Mutating an antibody Fv against a mycobacterial DUF4926 protein

The target is a DUF4926 domain-containing protein from an unclassified Mycobacterium: MTKGTGLRPQEFDVVQLLRPLPEHDLPAGARGTVVMEYTKYPRQNGRPAYEVEFSDADGVTLALVTLVEDDVDVVWRPVEEK

The starting Fv, numbered sequentially along each chain (H: marks heavy-chain residues, L: light-chain residues, and target residues have no prefix): VH: QVQLQESGPGLVAPSQSLSITCTVSGFSLTNYDVNWVRQPPGKGLEWLGMIESDGDTSYNSALKSRLSISKDNSKSQVFLKMNSLHTDDTARYYCARLRSQYFDYWGQGTTVTVSS VL: DIVLTQSPASLSASVGETVTITCRASGNVGKSLAWYQQKQGKSPQLLVYYISRLADGVPSRFSGSGSGTQYSLKINSLQPDDFGSYYCQHRRGFIATFGGGTKLEIK

Computed backbone of the complex, before any changes:
């Protein structure tokens, strides 16, 4: 298991899976993009949930998965733009 | 090959408790989340709650105080319990497998009538 | 929570007609929008997911579309087997919601 940047995920971050998701054919370490942040879900004792899109090289959605912070590490964050 | 099948009591009196069992085959409860959905006669679908592969649960906020979902991974069974039944709880109850953000397989449903 | 409003609530159509059913969301659903078909007396079955992707075995005369808060299911050249109820669905985090349904009846 590889630890990323330690950052809390945000919209448009690239994250990597910390565990496999066999129901989606995704191994640990698979990279996806956070496409939505859900901060109001009470499961997880107030921890936020994230919608993560995993795509192939052509940009076709392989899986769209709701994940919690413990499922992922942030591995890249786009720079802020005006 | 993927199958879900609900088994419930049929007729239950008001104020009593409802227990329904969803028996699954063709997949492991350690890999997939299972959801409960009900449908009152002549009405639409209402999501009740879910149990995740790791055992965490989430519930419809309007019903949360009366619902409990549990499972036994080794028996491939998911359980729905609802307390303090009203006649408005009369419905067909389904279990469904979650894939990504949608329900790819559904049980046939079991009808529960709440009547004195 | 997201509210899904389907229209029309019911419609009548003849075999061979083309119909469109709409689903309006109260907020951003991203790609998390699915459609289910429920024939009389049967359980729902997945028809479309990710807005426009057909589930396995679904004929190409079904199509889903939309963006933002407005989504549609179109059925070209209705067949007798297409009559029943249709539901849109969204999942937000760990919470799912369904539209109120559209009943498609034979004219």
């Amino acid at each position: 298991m590889t630890k990323g940047t330690g950052l809390r995920p945000q919209e448009f971050d690239v994250v990597q899976l910390l565990r496999p998701l066999p129901e989606h054919d995704l191994p640990a370490g698979a990279r996806g993009t956070v496409v939505m942040e859900y901060t109001k879900y009470p499961r997880q004792n107030g921890r936020p949930a994230y919608e993560v899109e995993f795509s192939d090289a052509d940009g076709v959605t392989l899986a769209l998965v709701t994940l919690v912070e413990d499922d992922v590490d942030v591995v890249w964050r786009p720079v802020e733009e005006k | 090959q993927v199958q879900l099948q609900e088994s419930g009591p049929g007729l239950v009196a008001p104020s009593q408790s409802l227990s329904i069992t969803c028996t699954v085959s063709g997949f492991s409860l350690t890999n997939y989340d299972v959801n409960w959905v009900r449908q009152p006669p002549g009405k639409g679908l209402e999501w009740l709650g879910m149990i995740e592969s790791d055992g965490d649960t989430s519930y419809n906020s309007a019903l949360k105080s009366r619902l409990s979902i549990s499972k036994d991974n080794s028996k491939s069974q998911v359980f729905l319990k609802m307390n303090s039944l009203h006649t408005d709880d009369t419905a067909r109850y389904y279990c469904a497998r979650l894939r990504s953000q949608y329900f790819d397989y559904w049980g046939q449903g079991t009808t529960v009538t709440v009547s004195s | 929570d997201i509210v899904l409003t389907q229209s029309p609530a019911s419609l009548s159509a003849s075999v061979g007609e083309t119909v469109t059913i709409t689903c309006r969301a109260s907020g951003n659903v991203g790609k998390s929008l699915a459609w289910y078909q429920q024939k009389q007396g049967k359980s729902p079955q997945l028809l479309v997911y990710y807005i426009s992707r057909l589930a396995d075995g679904v004929p190409s005369r079904f199509s889903g579309s939309g963006s933002g808060t407005q989504y549609s299911l179109k059925i070209n050249s209705l067949q007798p087997d297409d009559f029943g109820s249709y539901y849109c669905q969204h999942r937000r985090g760990f919470i799912a919601t369904f539209g109120g349904g559209t009943k498609l009846e034979i004219k």

Every structure and outcome below is a computed prediction, not a measurement.

1. Is the H:R99H/H:S100I variant predicted to be a better binder than its parent, the starting Fv? No, it is predicted to be worse. In the parent's CDR-H3, H:Arg99 hydrogen-bonds to the backbone of the target's loop residue Glu23, and H:Ser100 to the backbone of Leu64 on a strand. The variant cannot be placed reliably on the target. Histidine's shorter reach or isoleucine's bulk and lack of a hydroxyl could be responsible.

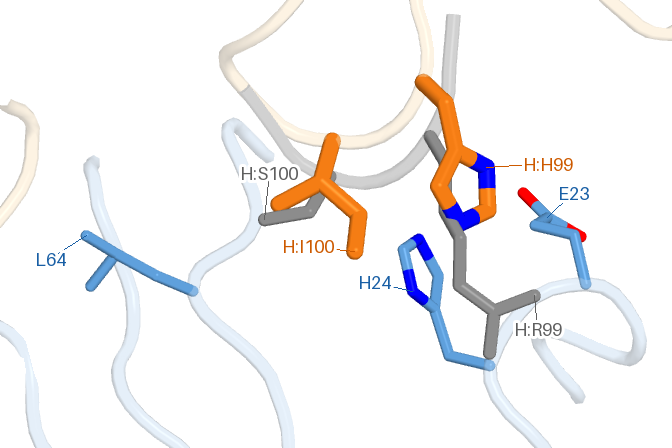
H:S100I and H:R99H near Glu23, His24 and Leu64, with old side chains gray, new ones orange and target residues blue. Each close-up shows one of several predicted models, with close polar atoms joined by dashes; the text goes by what most predictions agree on, which may be fewer bonds.

2. Does H:Y32W/L:N28D/L:R92N/L:I95A bring about stronger predicted binding than the parent's? No, predicted binding weakens. In the parent, H:Tyr32 rests on Glu23 and L:Asn28 grazes Met36. In CDR-L3, L:Arg92 lies against Tyr38 and Tyr41 and hydrogen-bonds to the latter, which L:Ile95 also touches. Shortening both may leave these rings uncovered, but the variant's position is too uncertain to tell.

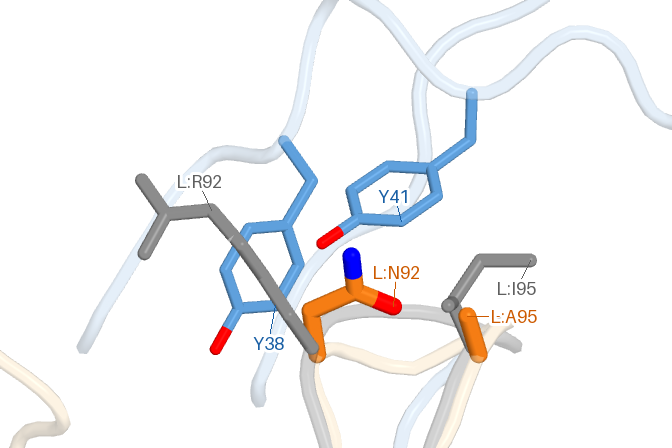
L:R92N and L:I95A near Tyr38 and Tyr41, with the variant laid onto the parent's pose.

3. In terms of predicted binding, is H:N31T/H:D56W an improvement or a regression? An improvement, and it becomes the parent. In CDR-H1, H:Thr31 settles against Glu23, which the asparagine only brushed. In CDR-H2, H:Asp56 had a salt bridge to Arg43 and a hydrogen bond to Gln44, whereas H:Trp56 lies against Asn45 and Arg47. A broad ring covering these loop residues may be worth more than exposed polar bonds that compete with water, though H:Thr31 could share the credit. Elsewhere, L:Arg92 reaches Met36 and H:Gln101 stops packing against Glu51.

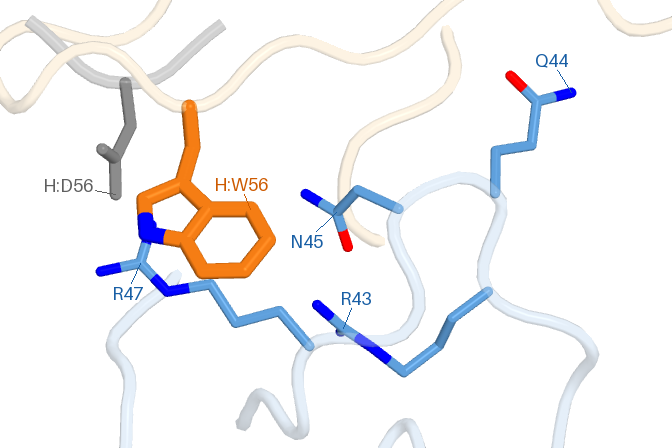
H:D56W with Arg43, Gln44, Asn45 and Arg47.

4. If H:Y32E/H:Q101D were adopted, would it be worth keeping? No, predicted binding declines sharply. The parent's H:Tyr32 touches Glu23, while H:Gln101 sits against Leu64 and hydrogen-bonds to Thr66, close to Glu51. No dependable pose emerges for the variant, but each mutation would put a negative charge near a target glutamate, so repulsion is a plausible cause.

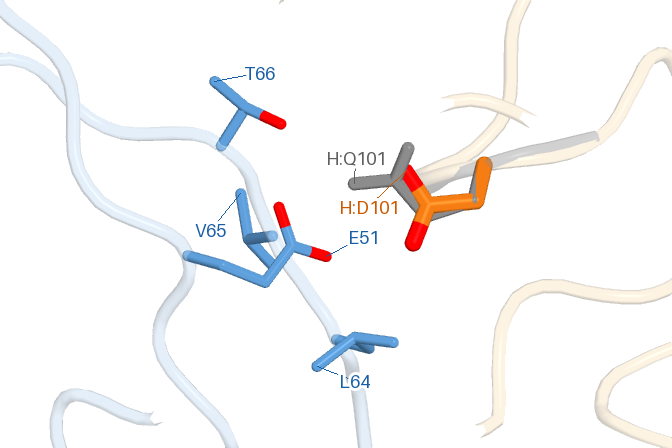
H:Q101D near Glu51, Leu64 and Thr66, with the variant laid onto the parent's pose.

5. Would H:Y59I/H:R99T/L:R91Y/L:R92L be a gain or a loss for predicted binding? A large loss. H:Tyr59 only skims Gln44, but the replaced arginines all engage the target: H:Arg99 bonds to the Glu23 backbone, L:Arg91 bonds to Thr66, and L:Arg92 covers Met36 and Tyr38. The variant's placement is uncertain. Losing these contacts, along with positive charge facing an acidic target, may explain the result.

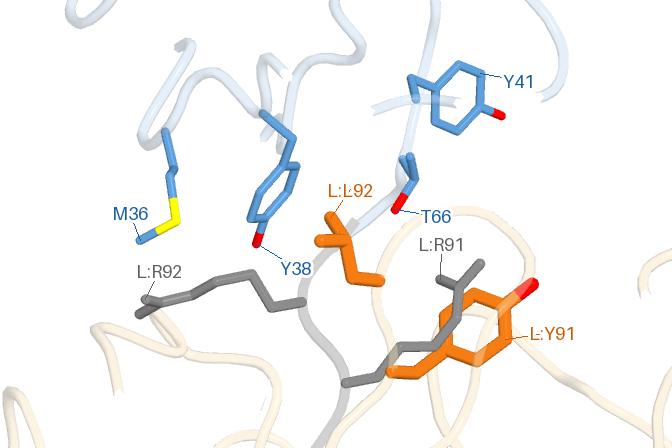
L:R92L and L:R91Y near Met36, Tyr38, Tyr41 and Thr66.

6. Is H:S100D/L:F94L predicted to be the better binder? No, it is predicted to be worse, and its pose is unresolved. H:Ser100 bonds to the Leu64 backbone, and aspartate cannot ordinarily donate a hydrogen bond as serine can. L:Phe94 spreads across Arg43, Ala49 and Thr66, a patch that leucine would probably cover less fully. Either mutation could account for the decline.

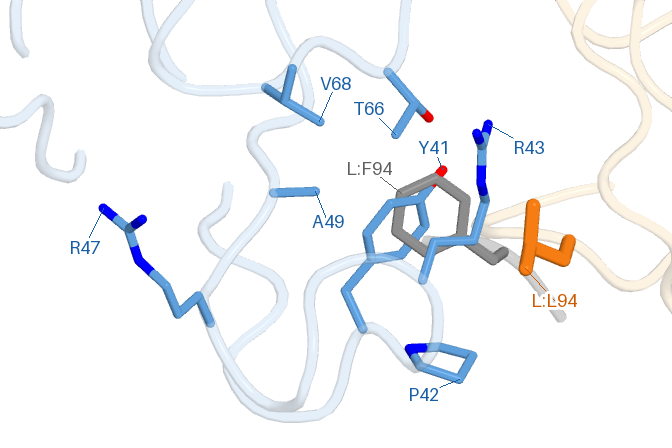
L:F94L near Arg43, Ala49, Thr66 and Val68.

7. Does H:Q101N/L:Y50F/L:R92F/L:I95L bring about stronger predicted binding? Yes, much stronger, and all four mutations are carried forward. H:Asn101 trades glutamine's contacts with Leu64 and Thr66 for a hydrogen bond to Glu51, a natural partner for a neutral amide. In CDR-L2, L:Phe50 still covers Thr61, Ala63 and Leu64 but gives up tyrosine's bond to the Leu64 backbone. L:Phe92 meets Tyr38 and Tyr41, ring against ring, where arginine met Met36 and Tyr38. Neither residue at L:95 holds a steady contact, and the L:Gly93 backbone gains a bond to Thr66. The gain cannot be assigned to any one mutation.

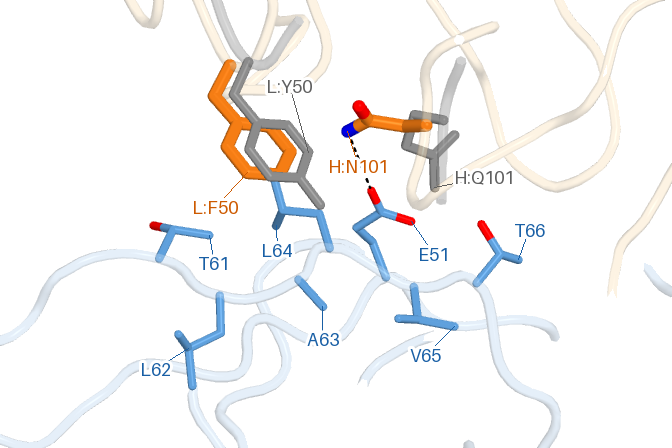
L:Y50F and H:Q101N with Glu51, Thr61, Ala63, Leu64 and Thr66.

8. Is L:F50Y/L:G93N a predicted improvement or a regression? A regression. L:Tyr50 regains the bond to the Leu64 backbone but loses touch with Ala63. L:Asn93 leans on Tyr38 and Tyr41 and bonds to the Tyr41 backbone, while glycine's backbone bond to Thr66 disappears and L:Arg91 bonds to Thr66 instead. The new bonds bring no net benefit, perhaps because a side chain at L:93 disturbs the close fit of CDR-L3.

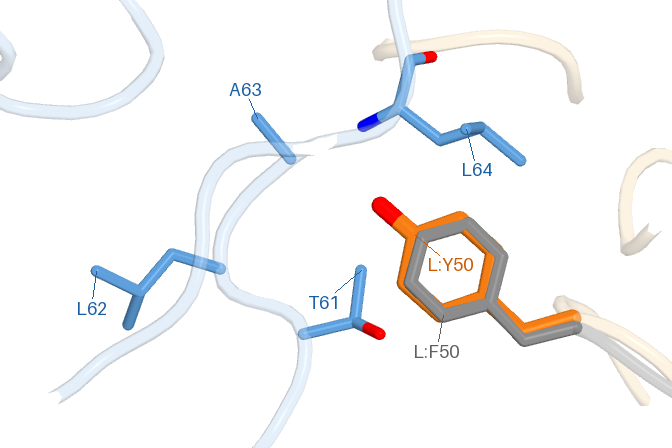
L:F50Y with Thr61, Leu62, Ala63 and Leu64.

9. If H:T31N/H:W56G were adopted, would it be worth keeping? No, predicted binding falls steeply. H:Thr31 sits against Glu23, whereas asparagine only grazes Pro22 and Glu23. H:Trp56, which in this parent covers Gln44 and Asn45, gives way to a glycine with no lasting contact. As in variant 3, the two positions change together, so the result supports the threonine and tryptophan as a pair.

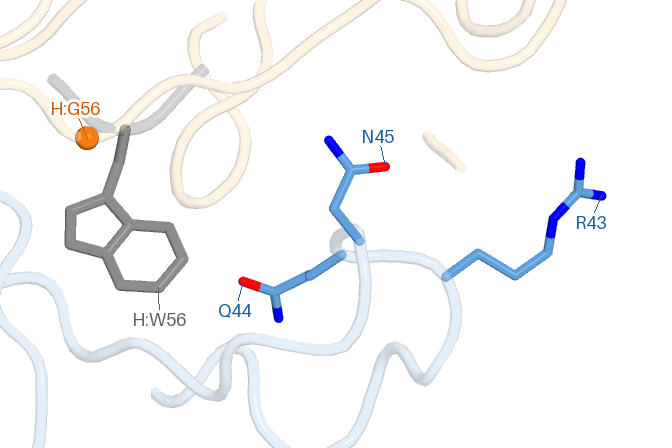
H:W56G near Arg43, Gln44 and Asn45.

10. Would H:E52N/H:D54T/L:S32A/L:F94H be a predicted gain or a loss? A large loss. H:52 and H:54 have no steady contact before or after, and L:32 remains at the fringe of Glu51. The clearest change is at L:94, where phenylalanine spans the strand residues Ala49, Thr66 and Val68. Histidine keeps only Ala49 from that patch and bonds to Gln44 through its own backbone. A smaller, more polar ring probably suits this largely nonpolar surface less well, though the other mutations may contribute.

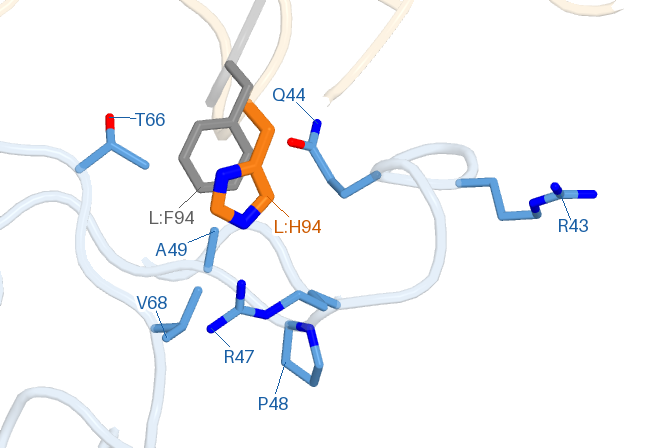
L:F94H with Gln44, Ala49, Thr66 and Val68.

11. Is H:S100L/L:V29T/L:F94L/L:L95R predicted to be the better binder? No, it is predicted to be far worse, with no trustworthy placement. In the parent, L:Val29 hardly reaches Met36 and L:Leu95 has no stable contact. The likelier causes are the loss of the H:Ser100 hydroxyl beside the Leu64 backbone and of the L:Phe94 ring over Ala49, Thr66 and Val68. Variant 6 alters the same two positions and also declines.

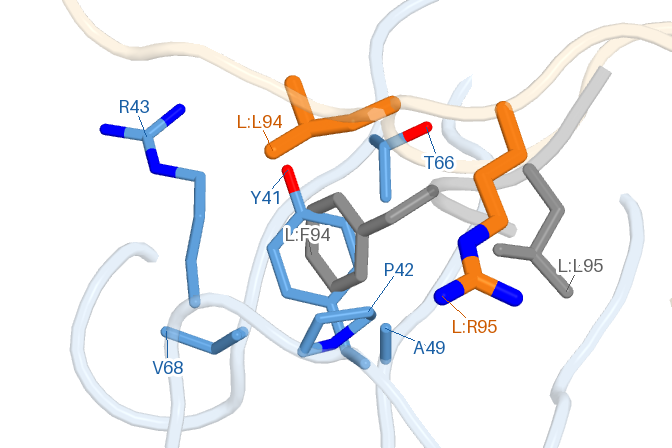
L:F94L and L:L95R near Tyr41, Ala49, Thr66 and Val68.

12. Does L:F50V/L:F94D bring about stronger predicted binding? No, it is expected to weaken greatly. L:Val50 keeps Thr61 and Leu64 but misses Ala63, and L:Asp94 leaves the Ala49, Thr66 and Val68 patch for Tyr41. The Fv shifts: H:Trp56 picks up Pro42 and Arg43, and H:Ser100 presses against Leu64. Meanwhile L:Lys31 loses its bond to Thr61, L:Gly93 its bond to Thr66, and L:Phe92 its contact with Tyr41. The two replaced rings may together hold the light chain in place.

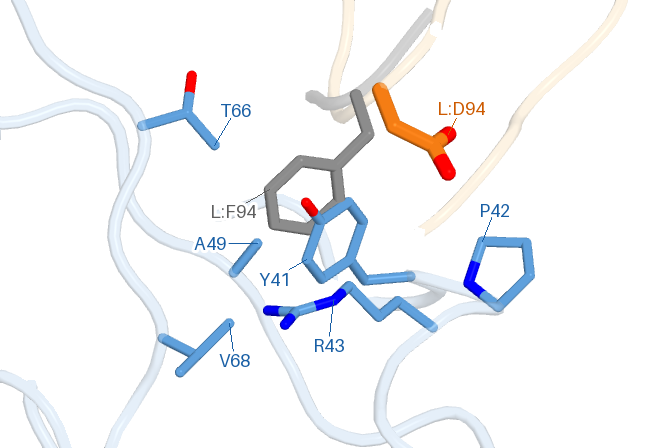
L:F94D with Tyr41, Ala49, Thr66 and Val68.

13. Is L:S32N/L:R91K a predicted improvement or a regression? An improvement, and it becomes the parent. In CDR-L1, L:Asn32 hydrogen-bonds to Glu51, which the shorter serine scarcely reached. L:Lys91 bonds to Thr66, where arginine only brushed Tyr38 and Thr66. H:Asn101 also gains a bond to the Leu64 backbone. Both new side chains seem to place hydrogen-bond donors at a better distance from the target's strands, though their shares cannot be separated.

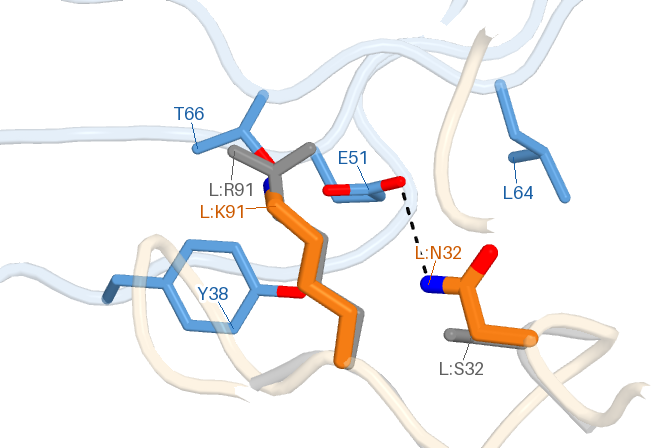
L:S32N and L:R91K with Tyr38, Glu51, Leu64 and Thr66.

14. If H:Y59Q/L:F92Y were adopted, would it be worth keeping? No, predicted binding declines. Neither residue at H:59 holds a steady contact. L:Phe92 lies against Tyr38 and Tyr41, while L:Tyr92 meets Met36 and Tyr38 and gains no hydrogen bond. The added hydroxyl may steer the ring away from Tyr41, but an indirect effect from H:59 remains possible.

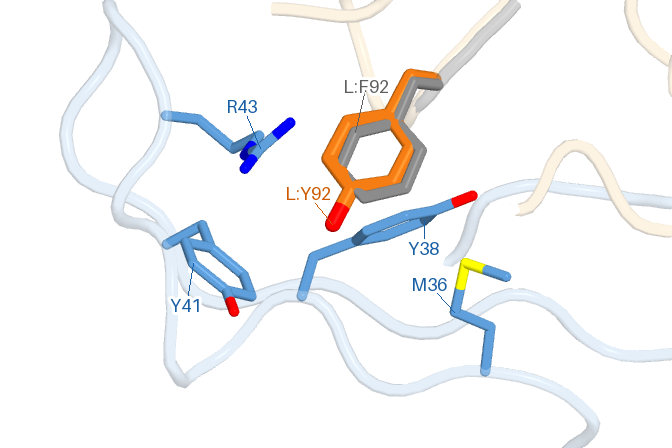
L:F92Y with Met36, Tyr38 and Tyr41.

15. Would H:Y59G/L:G93S be a predicted gain or a loss? A large loss. H:59 again makes no steady contact. The L:Gly93 backbone bonds to Tyr38 and Thr66, whereas serine merely rests on Thr66, and the Fv moves. Salt bridges form from H:Asp54 to Arg43 and from H:Arg99 to Asp25, and L:Phe50 reaches Leu62. However, H:Trp56 leaves Arg47, and H:Arg99 and H:Asn101 lose their bonds to the Glu23 and Leu64 backbones. As in variant 8, a side chain at L:93 may obstruct close approach, though glycine at H:59 could also loosen CDR-H2.

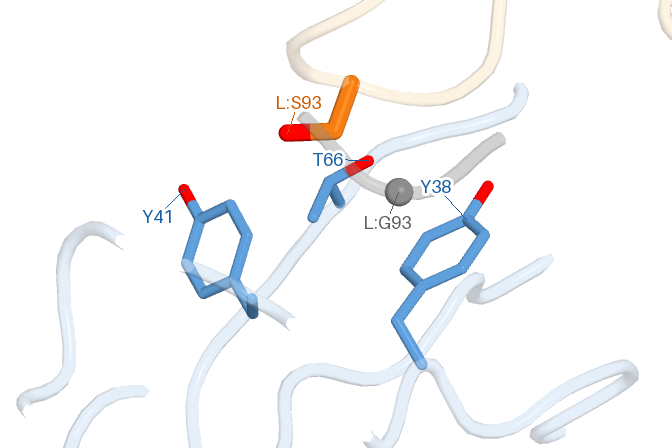
L:G93S with Tyr38, Tyr41 and Thr66.

16. Is H:S100T/L:K91R predicted to be the better binder? No, it is predicted to be far worse. H:Thr100 gives up serine's bond to the Leu64 backbone, instead touching His24 and Ala63 and bonding to His24 through its own backbone. L:Arg91 only skims Tyr38 and Thr66, without lysine's bond to Thr66. H:Asn101 and L:Asn32 now lean on Leu64, but H:Asn101 loses its bonds to Glu51 and the Leu64 backbone. Threonine's extra methyl may displace CDR-H3, with the arginine possibly adding to the loss.

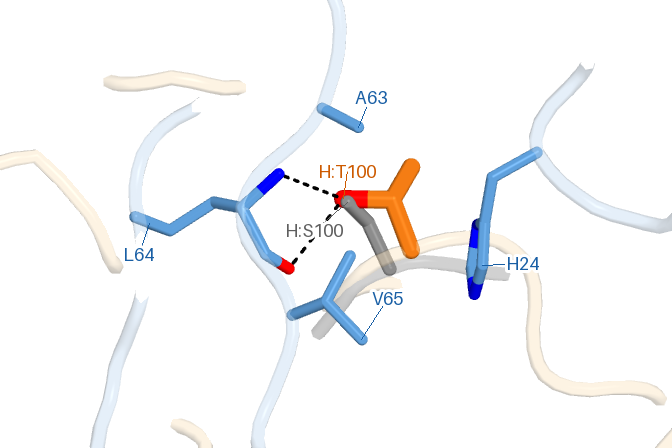
H:S100T with His24, Ala63, Leu64 and Val65.

Variant 13 is the best design overall, carrying H:N31T/H:D56W/H:Q101N/L:S32N/L:Y50F/L:R91K/L:R92F/L:I95L. It is predicted to bind far better than the starting Fv, with moderate confidence in the modelled interface.

Its sequence is: VH: QVQLQESGPGLVAPSQSLSITCTVSGFSLTTYDVNWVRQPPGKGLEWLGMIESDGWTSYNSALKSRLSISKDNSKSQVFLKMNSLHTDDTARYYCARLRSNYFDYWGQGTTVTVSS VL: DIVLTQSPASLSASVGETVTITCRASGNVGKNLAWYQQKQGKSPQLLVYFISRLADGVPSRFSGSGSGTQYSLKINSLQPDDFGSYYCQHKFGFLATFGGGTKLEIK

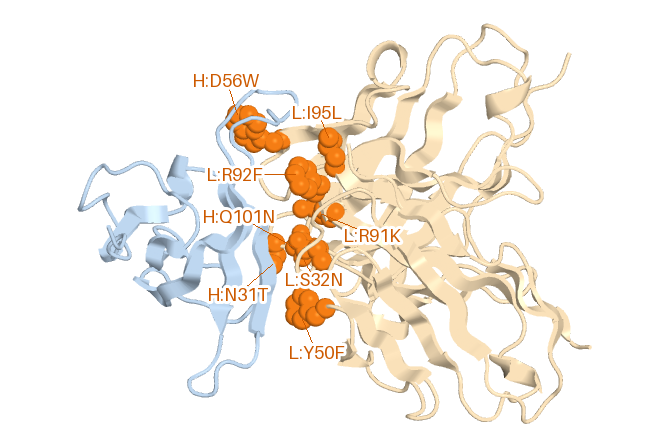
The final complex, with the target pale blue, the Fv pale orange and side chains that differ from the start as orange spheres.

The predictions favor well-placed hydrogen bonds along the target's strands: H:Ser100 and H:Asn101 to the Leu64 backbone, H:Asn101 and L:Asn32 to Glu51, and L:Lys91 to Thr66. Nearby, L:Lys31 pairs with Glu53 and bonds to Thr61, whose backbone is held by L:Arg53. At Glu23, they favor H:Arg99 bonding to the backbone, with H:Thr31 and H:Tyr32 alongside.

They also favor aromatic rings around these bonds: L:Phe50 over Thr61, Ala63 and Leu64, L:Phe92 against Tyr38 and Tyr41, L:Phe94 on Ala49 and Thr66, and H:Trp56 against Asn45 and Arg47. Glycine at L:93 appears to let the backbone approach Tyr38 and Thr66.

Because every variant combines mutations, these preferences are inferences. The predictions argue against acidic residues near Glu23 or Glu51, anything larger than serine at H:100, a side chain at L:93, and a smaller or more polar replacement for L:Phe94.